# Fitting a minibinder to a prenyltransferase alpha subunit

The surface our binder covers is mostly helical, with exposed tyrosines and leucines lying among acidic and basic side chains. It belongs to protein farnesyltransferase/geranylgeranyltransferase type-1 subunit alpha, from Neoptera.

Here is the target: MNTQKNYQVWHHRRVVVEWLNDPEDELNITAEVLEIDAKNYHAWQHRQWVVHTFGLFENELDYVTKLLNEDVRNNSAWNQRYFVLSNISNFTANLIEKEIVYTISKIISVTKNESSWNYLRGLLLHSEHGLNHPITIKFCEELYDSGHRSPYLLAFLVDHAEEMIEKGDINKIKFLNLSLKLCKELGEEHDTIRQEYWKYLAKRIKESAQE

And here is the starting binder: MRFLRQFLDPDKTEEESDLLFDRYGSEIIFNTGQLIEDFLDGVDPDDPEDRELERRFYRFLESFRRWRRRRR

Folding the sequences together gives this model.
């Protein structure tokens, strides 16, 4: 089967690289495969293994940035960006802020790009502020006030509102009302494919508030 | 997909879910769209077993959102 053959080919390469202790060609070979099929799971898995095993992180961020400049919708490149940063840094507040600004610039260029919004959420997992990070919230509020209604912005604002409710913010009633309003807007207009999920989440948010 | 199956096991405890989320949380965040697409490609909405699997998938998403909120 093609999946088994692809696994066996990449496994053989790994064995040879381990035996020779020589990764010289592997970044070029994976890059060539990824140029043809940007989502090739086996090529990314092998590339990550090589970069991690041989400590080749410095040039990998440049490679990822190049890929994102070529196609900001390349989710595998966003995932690889996180992989690199998580291995060479401790996610200091300064790094998180710089990455938020970078990510926001990419969101502005393509506002309906789920990958950029997901990367933003991943960064904020390491922030003491979480989804309440001042730069992020200011950006989201300005984007919303400008009339922007992408499902990714609205979903982020629902997540933010839920975090404020859970935290016990003094304005939790405001955030409850906002979250329910946005779930309704998402399910009825802006993300109708997932309408049943937004109804489910709204029900769960109401139930949690009555506790 | 094999990765997702760990999270959809009906016998898994909340503690076991939290351990999996601790290990794989960033991977879930970065691949949410692909996970949803792979899941939807694998289910028949007219099959009762697949409707139950869909409910488990929604619980997985909700559990992940709760885990994310708790880890601050």
């Amino acid at each position: 089967m093609n999946t088994q053959k692809n696994y066996q080919v990449w496994h053989h390469r790994r064995v040879v690289v381990e035996w020779l202790n020589d990764p010289e060609d592997e970044l070029n070979i994976t890059a060539e495969v990824l140029e043809i099929d940007a989502k090739n799971y086996h090529a990314w898995q092998h590339r990550q293994w090589v970069v991690h095993t041989f400590g080749l992180f410095e040039n990998e961020l440049d490679y990822v940035t190049k890929l994102l400049n070529e196609d900001v919708r390349n989710n595998s490149a966003w995932n690889q960006r996180y992989f690199v940063l998580s291995n060479i840094s401790n996610f200091t507040a300064n790094l998180i802020e710089k990455e938020i600004v970078y990510t926001i610039s990419k969101i502005i260029s393509v506002t309906k790009n789920e990958s950029s919004w997901n990367y933003l959420r991943g960064l904020l997992l390491h922030s003491e502020h979480g989804l309440n990070h001042p730069i992020t919230i200011k950006f989201c509020e300005e984007l919303y006030d400008s009339g922007h209604r992408s499902p990714y912005l609205l979903a982020f604002l629902v997540d933010h509102a839920e975090e404020m409710i859970e935290k016990g913010d003094i304005n939790k009633i405001k955030f409850l009302n906002l979250s329910l309003k946005l779930c309704k807007e998402l399910g009825e207009e802006h993300d109708t494919i997932r309408q049943e999920y937004w109804k489910y989440l709204a029900k769960r948010i109401k139930e949690s508030a009555q506790e | 997909m094999r990765f997702l199956r760990q999270f959809l096991d009906p016998d898994k405890t909340e503690e076991e879910s939290d351990l999996l989320f601790d290990r794989y949380g960033s991977e879930i965040i970065f691949n949410t769209g692909q996970l949803i697409e792979d899941f939807l490609d694998g289910v028949d909405p007219d099959d009762p077993e697949d409707r139950e699997l869909e409910r488990r998938f929604y619980r997985f998403l909700e559990s992940f959102r709760r885990w994310r909120r708790r880890r601050r």

This 72-residue minibinder meets the target mainly through its second and third helices. Every structure and outcome we discuss is computed rather than measured. Each mutant is made from, and compared with, the best design so far, which we call the incumbent.

## 1. Gly33Lys + Leu61Trp

Gly33, in binder helix 2, grazes target Glu114, while Leu61, in helix 3, rests on target Tyr197. The predicted consequence for complex formation is a loss. No reliable pose emerges. Either larger side chain might crowd the interface, but we cannot separate them.

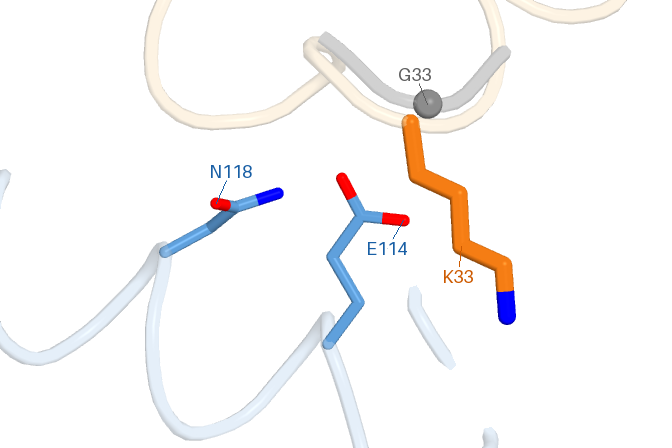
Gly33Lys is overlaid on the incumbent's pose, with the old residue gray, the new orange, and target Glu114 and Asn118 blue. These views use one predicted model apiece and draw its polar contacts as dashes; the text follows the consensus of the predictions, so the two can differ.

## 2. Trp67Arg

Trp67, in binder helix 3, lies against target Leu125. In this binder, arginine impairs predicted binding. The model cannot place the mutant confidently; presumably a charged group is a poor partner for leucine.

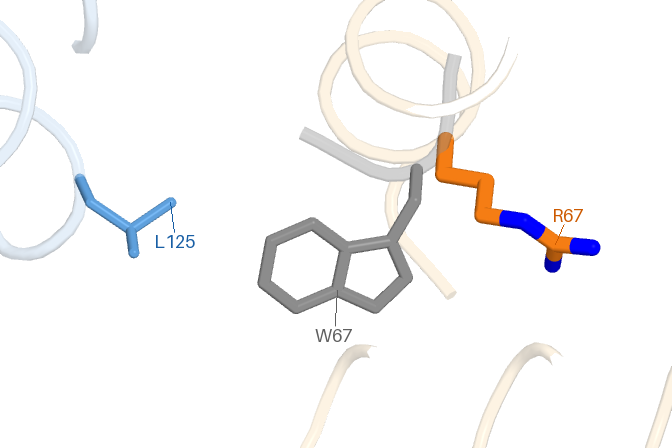
Trp67Arg is overlaid on the incumbent's pose beside target Leu125.

## 3. Phe30Lys

Binder Phe30, in helix 2, nestles among target Tyr82, Asn118 and Tyr119, with a backbone hydrogen bond to target Asn75. In the calculations, lysine appears to compromise binding. The pose becomes uncertain, plausibly because this aromatic patch accommodates charge poorly.

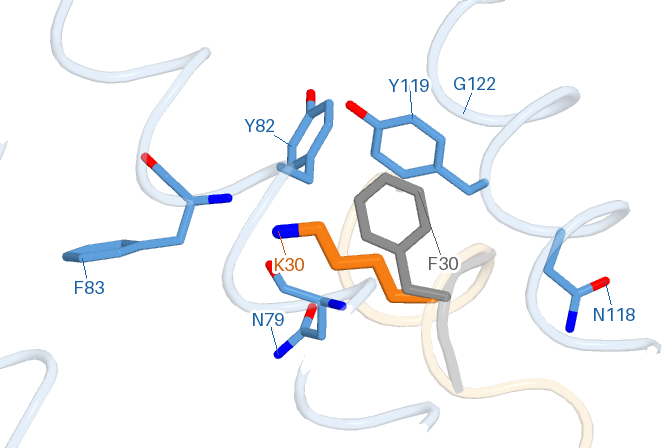
Phe30Lys is overlaid on the incumbent's pose near target Tyr82, Asn118 and Tyr119.

## 4. Phe30Leu + Gly33Tyr

Now the same phenylalanine changes along with the glycine beside target Glu114. With both substitutions, the modelled complex is about as tight, so the incumbent stays. Leu30 keeps both target tyrosines and Tyr33 reaches target Glu114 and Tyr152, while binder Ile29 loses target Gly122. Leucine may preserve enough nonpolar contact, or gains may offset losses.

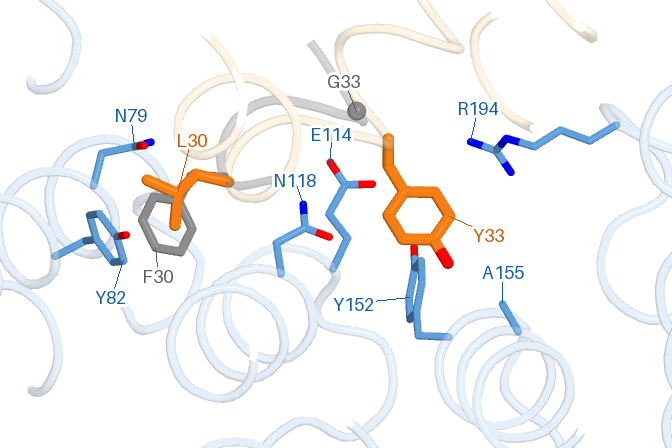
Phe30Leu + Gly33Tyr appears with target Tyr82, Glu114, Asn118 and Tyr152.

## 5. Glu62Asp

Glu62, in binder helix 3, hydrogen-bonds to target Tyr200 and forms a salt bridge with target Arg204. Aspartate is expected to leave the binder holding more tightly, and this mutant becomes the incumbent. Asp62 keeps the bridge and trades the hydrogen bond for packing against that tyrosine. The shorter acid may fit more snugly, though binder Arg65 and Arg69 now approach the like charge of target Arg204.

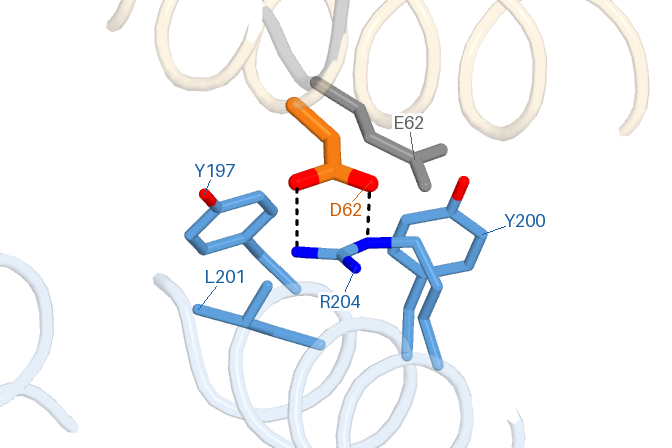
Glu62Asp appears with target Tyr200 and Arg204.

## 6. Glu54Asp + Asp62Glu

Binder Glu54, in helix 3, skims target Glu196, and Asp62 pairs with target Arg204. The computed verdict is greatly reduced binding, with no dependable pose. Undoing the previous gain probably contributes, but the size of the drop suggests that shortening Glu54 costs something too.

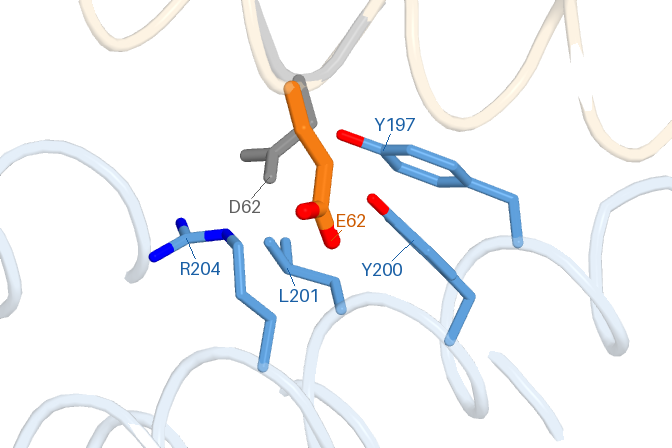
Asp62Glu is overlaid on the incumbent's pose near target Tyr200 and Arg204.

## 7. Ile29Met

Ile29, in binder helix 2, touches target Asn118, Gly122 and Leu125. The predicted effect on complex formation is negligible, and isoleucine stays. Met29 packs only against target Gly122 but retains a backbone hydrogen bond to target Asn118, which may be enough.

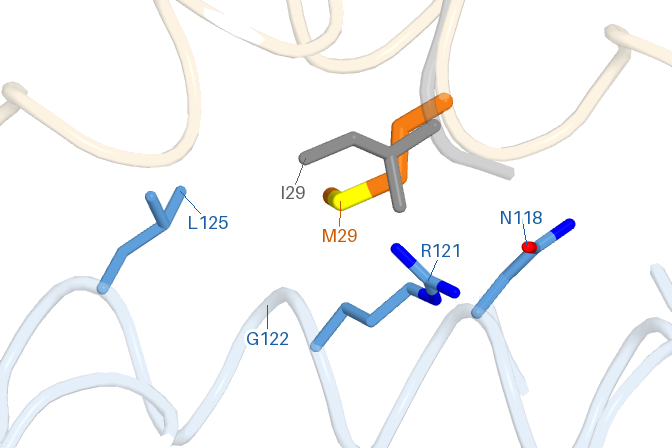
Ile29Met appears with target Asn118, Gly122 and Leu125.

## 8. Arg68Met

Binder Arg68, in helix 3, touches target Leu125, forms a salt bridge with target Asp159 and sits near target Arg121. Here methionine greatly improves predicted binding, and we carry it forward. Met68 keeps only the leucine contact. Relief from repulsion between the arginines probably outweighs the lost bridge, and a nonpolar side chain suits leucine.

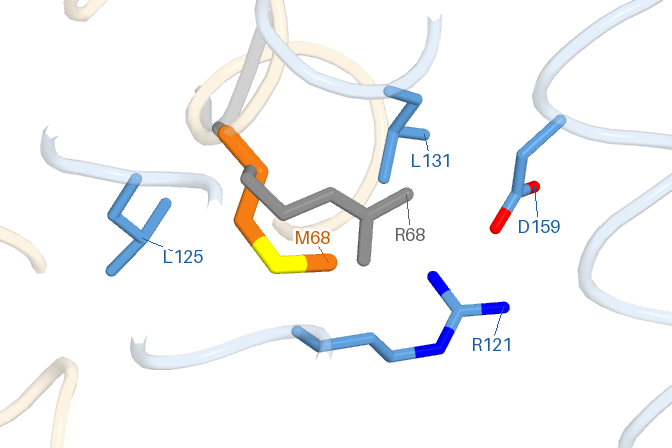
Arg68Met appears with target Arg121, Leu125 and Asp159.

## 9. Ile29Lys + Arg71His

Binder Ile29 lies against target Asn118, Gly122 and Leu125; Arg71, in the binder's tail, touches that same leucine. By the calculations, the pair appears to compromise binding severely. No trustworthy pose remains. Burying lysine's charge is a plausible cause, though neither substitution is tested alone.

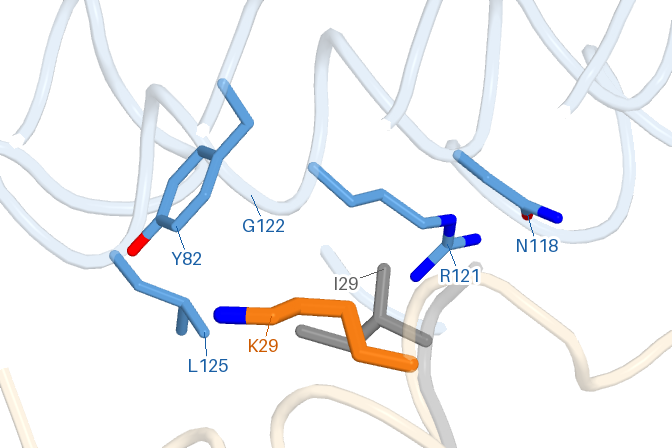
Ile29Lys appears with target Asn118, Arg121, Gly122 and Leu125.

## 10. Asp62Asn + Met68Asp

Binder Asp62 engages target Tyr200 and Arg204, and Met68 covers target Leu125. When both change, the modelled complex is far weaker. The binder sits differently, and neither new residue holds a steady contact. Neutralizing a salt-bridge partner could hurt, as could putting an acid near target Leu125 and Asp159.

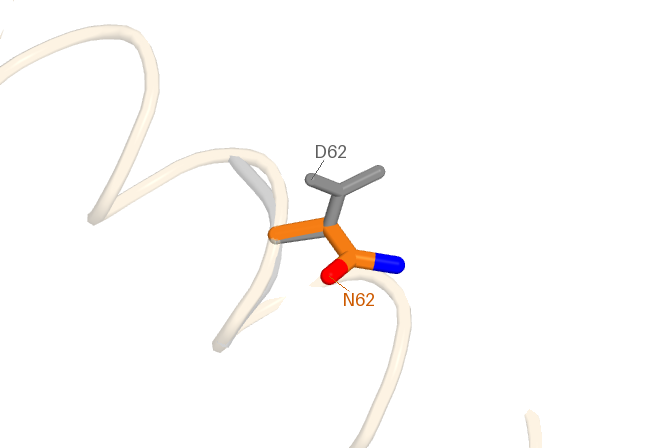
Asp62Asn is shown with the incumbent overlaid on the mutant's pose.

## 11. Asn31Gln

Asn31, in binder helix 2, only brushes target Asn75. Glutamine is expected to leave the binder holding less tightly. It finds no lasting partner; the longer amide may fit poorly, but so faint a contact hardly explains the loss.

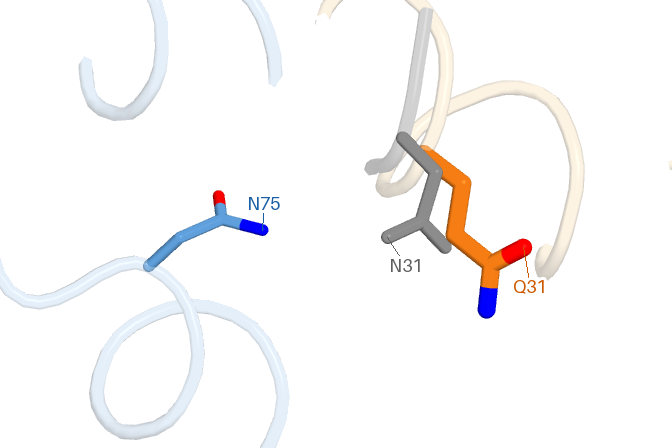
Asn31Gln appears beside target Asn75.

## 12. Gly33Lys + Asp62Leu

In the incumbent, Gly33 makes a backbone hydrogen bond to target Glu114, and Asp62 bridges to target Arg204. The computed verdict is sharply reduced binding, without a credible pose. Leucine cannot form the salt bridge, and Lys33 has now featured in two losing pairs, so either may contribute.

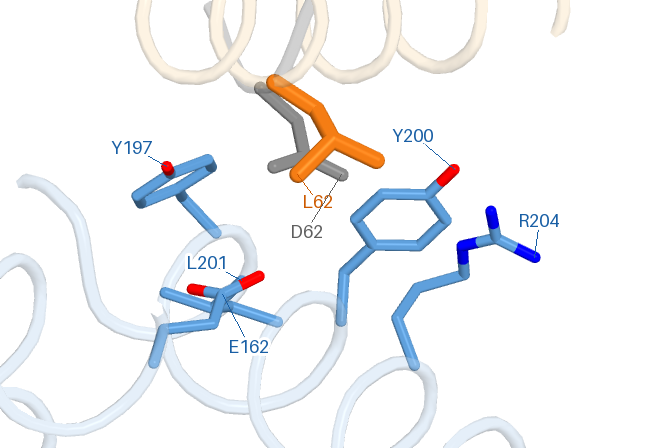
Asp62Leu appears with target Glu162, Tyr200 and Arg204.

## 13. Thr32Met

Thr32, in binder helix 2, lightly touches target Glu114 and Asn118. The prediction for complex formation is essentially no difference, so threonine stays. Methionine is just as peripheral, which may explain the tie despite added contacts along helix 3.

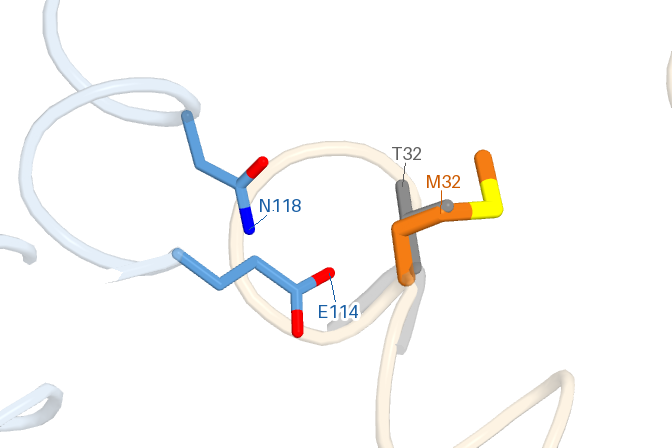
Thr32Met appears with target Glu114 and Asn118.

## 14. Arg66Pro + Arg72Pro

Arg66, in binder helix 3, sits near target Arg204. The binder's terminal Arg72 lies along target Glu128, His129 and Gly130 and pairs with target Glu163. Together, the prolines severely impair predicted binding. Pro66 has no stable contact, and Pro72 merely grazes target Leu125. Proline may disrupt the helix, and losing the terminal salt bridge could add to the cost.

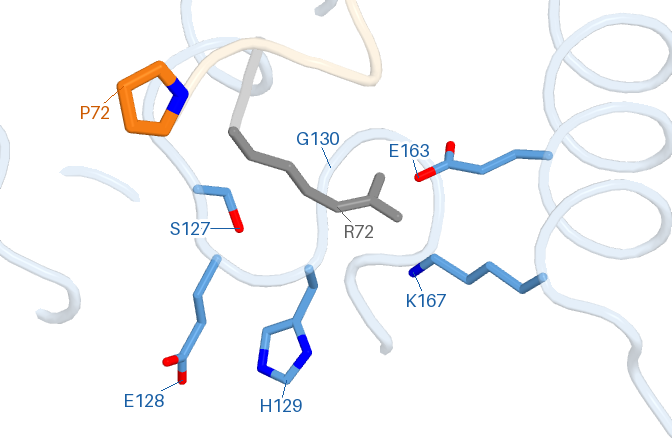
Arg72Pro appears with target Glu128, His129, Gly130 and Glu163.

## 15. Tyr58Phe

Tyr58, in binder helix 3, leans on target Glu196, Tyr197 and Tyr200. In the calculations, phenylalanine appears neutral, and the incumbent stands. Phe58 keeps the same partners, suggesting that the hydroxyl adds little.

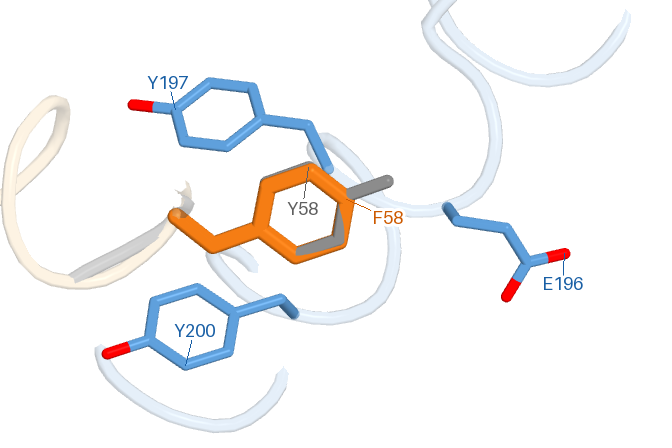
Tyr58Phe appears with target Glu196, Tyr197 and Tyr200.

## 16. Ser26Val + Tyr58Trp

Ser26, in binder helix 2, just reaches target Tyr82, while Tyr58 meets target Glu196, Tyr197 and Tyr200. With both substitutions, the modelled complex is tighter, and we keep the pair. Val26 now packs against target Tyr82, Trp58 retains the old partners, and binder Arg59 gains target Tyr200. Added nonpolar surface probably helps, but we cannot credit either substitution alone.

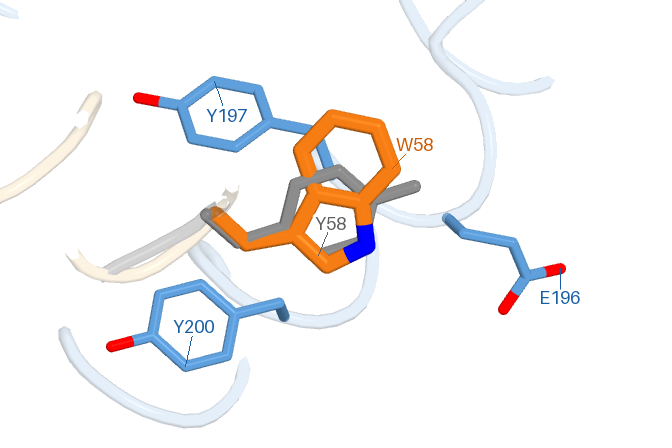
Tyr58Trp appears with target Glu196, Tyr197 and Tyr200.

## What this target wants

The best design carries Ser26Val + Tyr58Trp + Glu62Asp + Arg68Met and is predicted to bind far better than the starting binder.

Here is its sequence: MRFLRQFLDPDKTEEESDLLFDRYGVEIIFNTGQLIEDFLDGVDPDDPEDRELERRFWRFLDSFRRWMRRRR

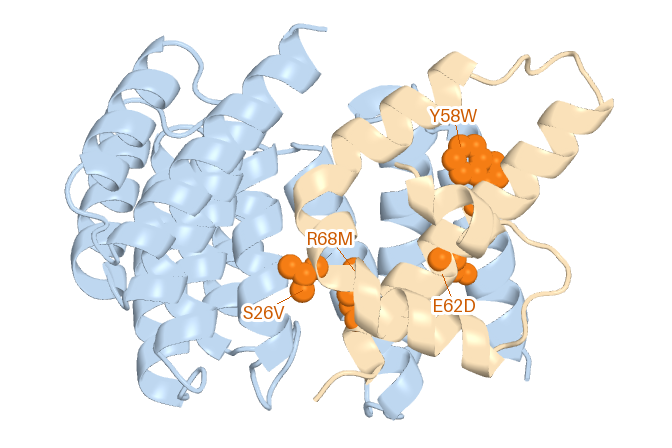
The whole final complex shows the target in pale blue and the binder in pale orange, with substituted side chains as orange spheres.

Along binder helix 2, the predictions favor nonpolar side chains: Val26 and Phe30 against target Tyr82, and Ile29 against target Gly122 and Leu125. Methionine is tolerated at 29, as is leucine at 30 when accompanied by Tyr33.

Along helix 3, they favor an aromatic ring at 58, which joins Leu61 against target Tyr197, and nonpolar Trp67 and Met68 around target Leu125. Charge belongs where it finds a partner. A short acid at binder position 62 meets target Arg204, while binder Arg65, Arg69 and Arg72 meet the target's acidic stretch of Asp159, Glu162, Glu163 and Glu166.

The predictions argue against positive charge at binder positions 30, 67 and 68, and against glutamine at 31. From paired substitutions only, they also caution against lysine at 29 or 33, removing the acid at 62, aspartate at 54 or 68, and prolines near the binder's end. Above all, they favor judging each charge by all its neighbors: the largest predicted gain comes with giving up a salt bridge whose arginine also faces a like charge.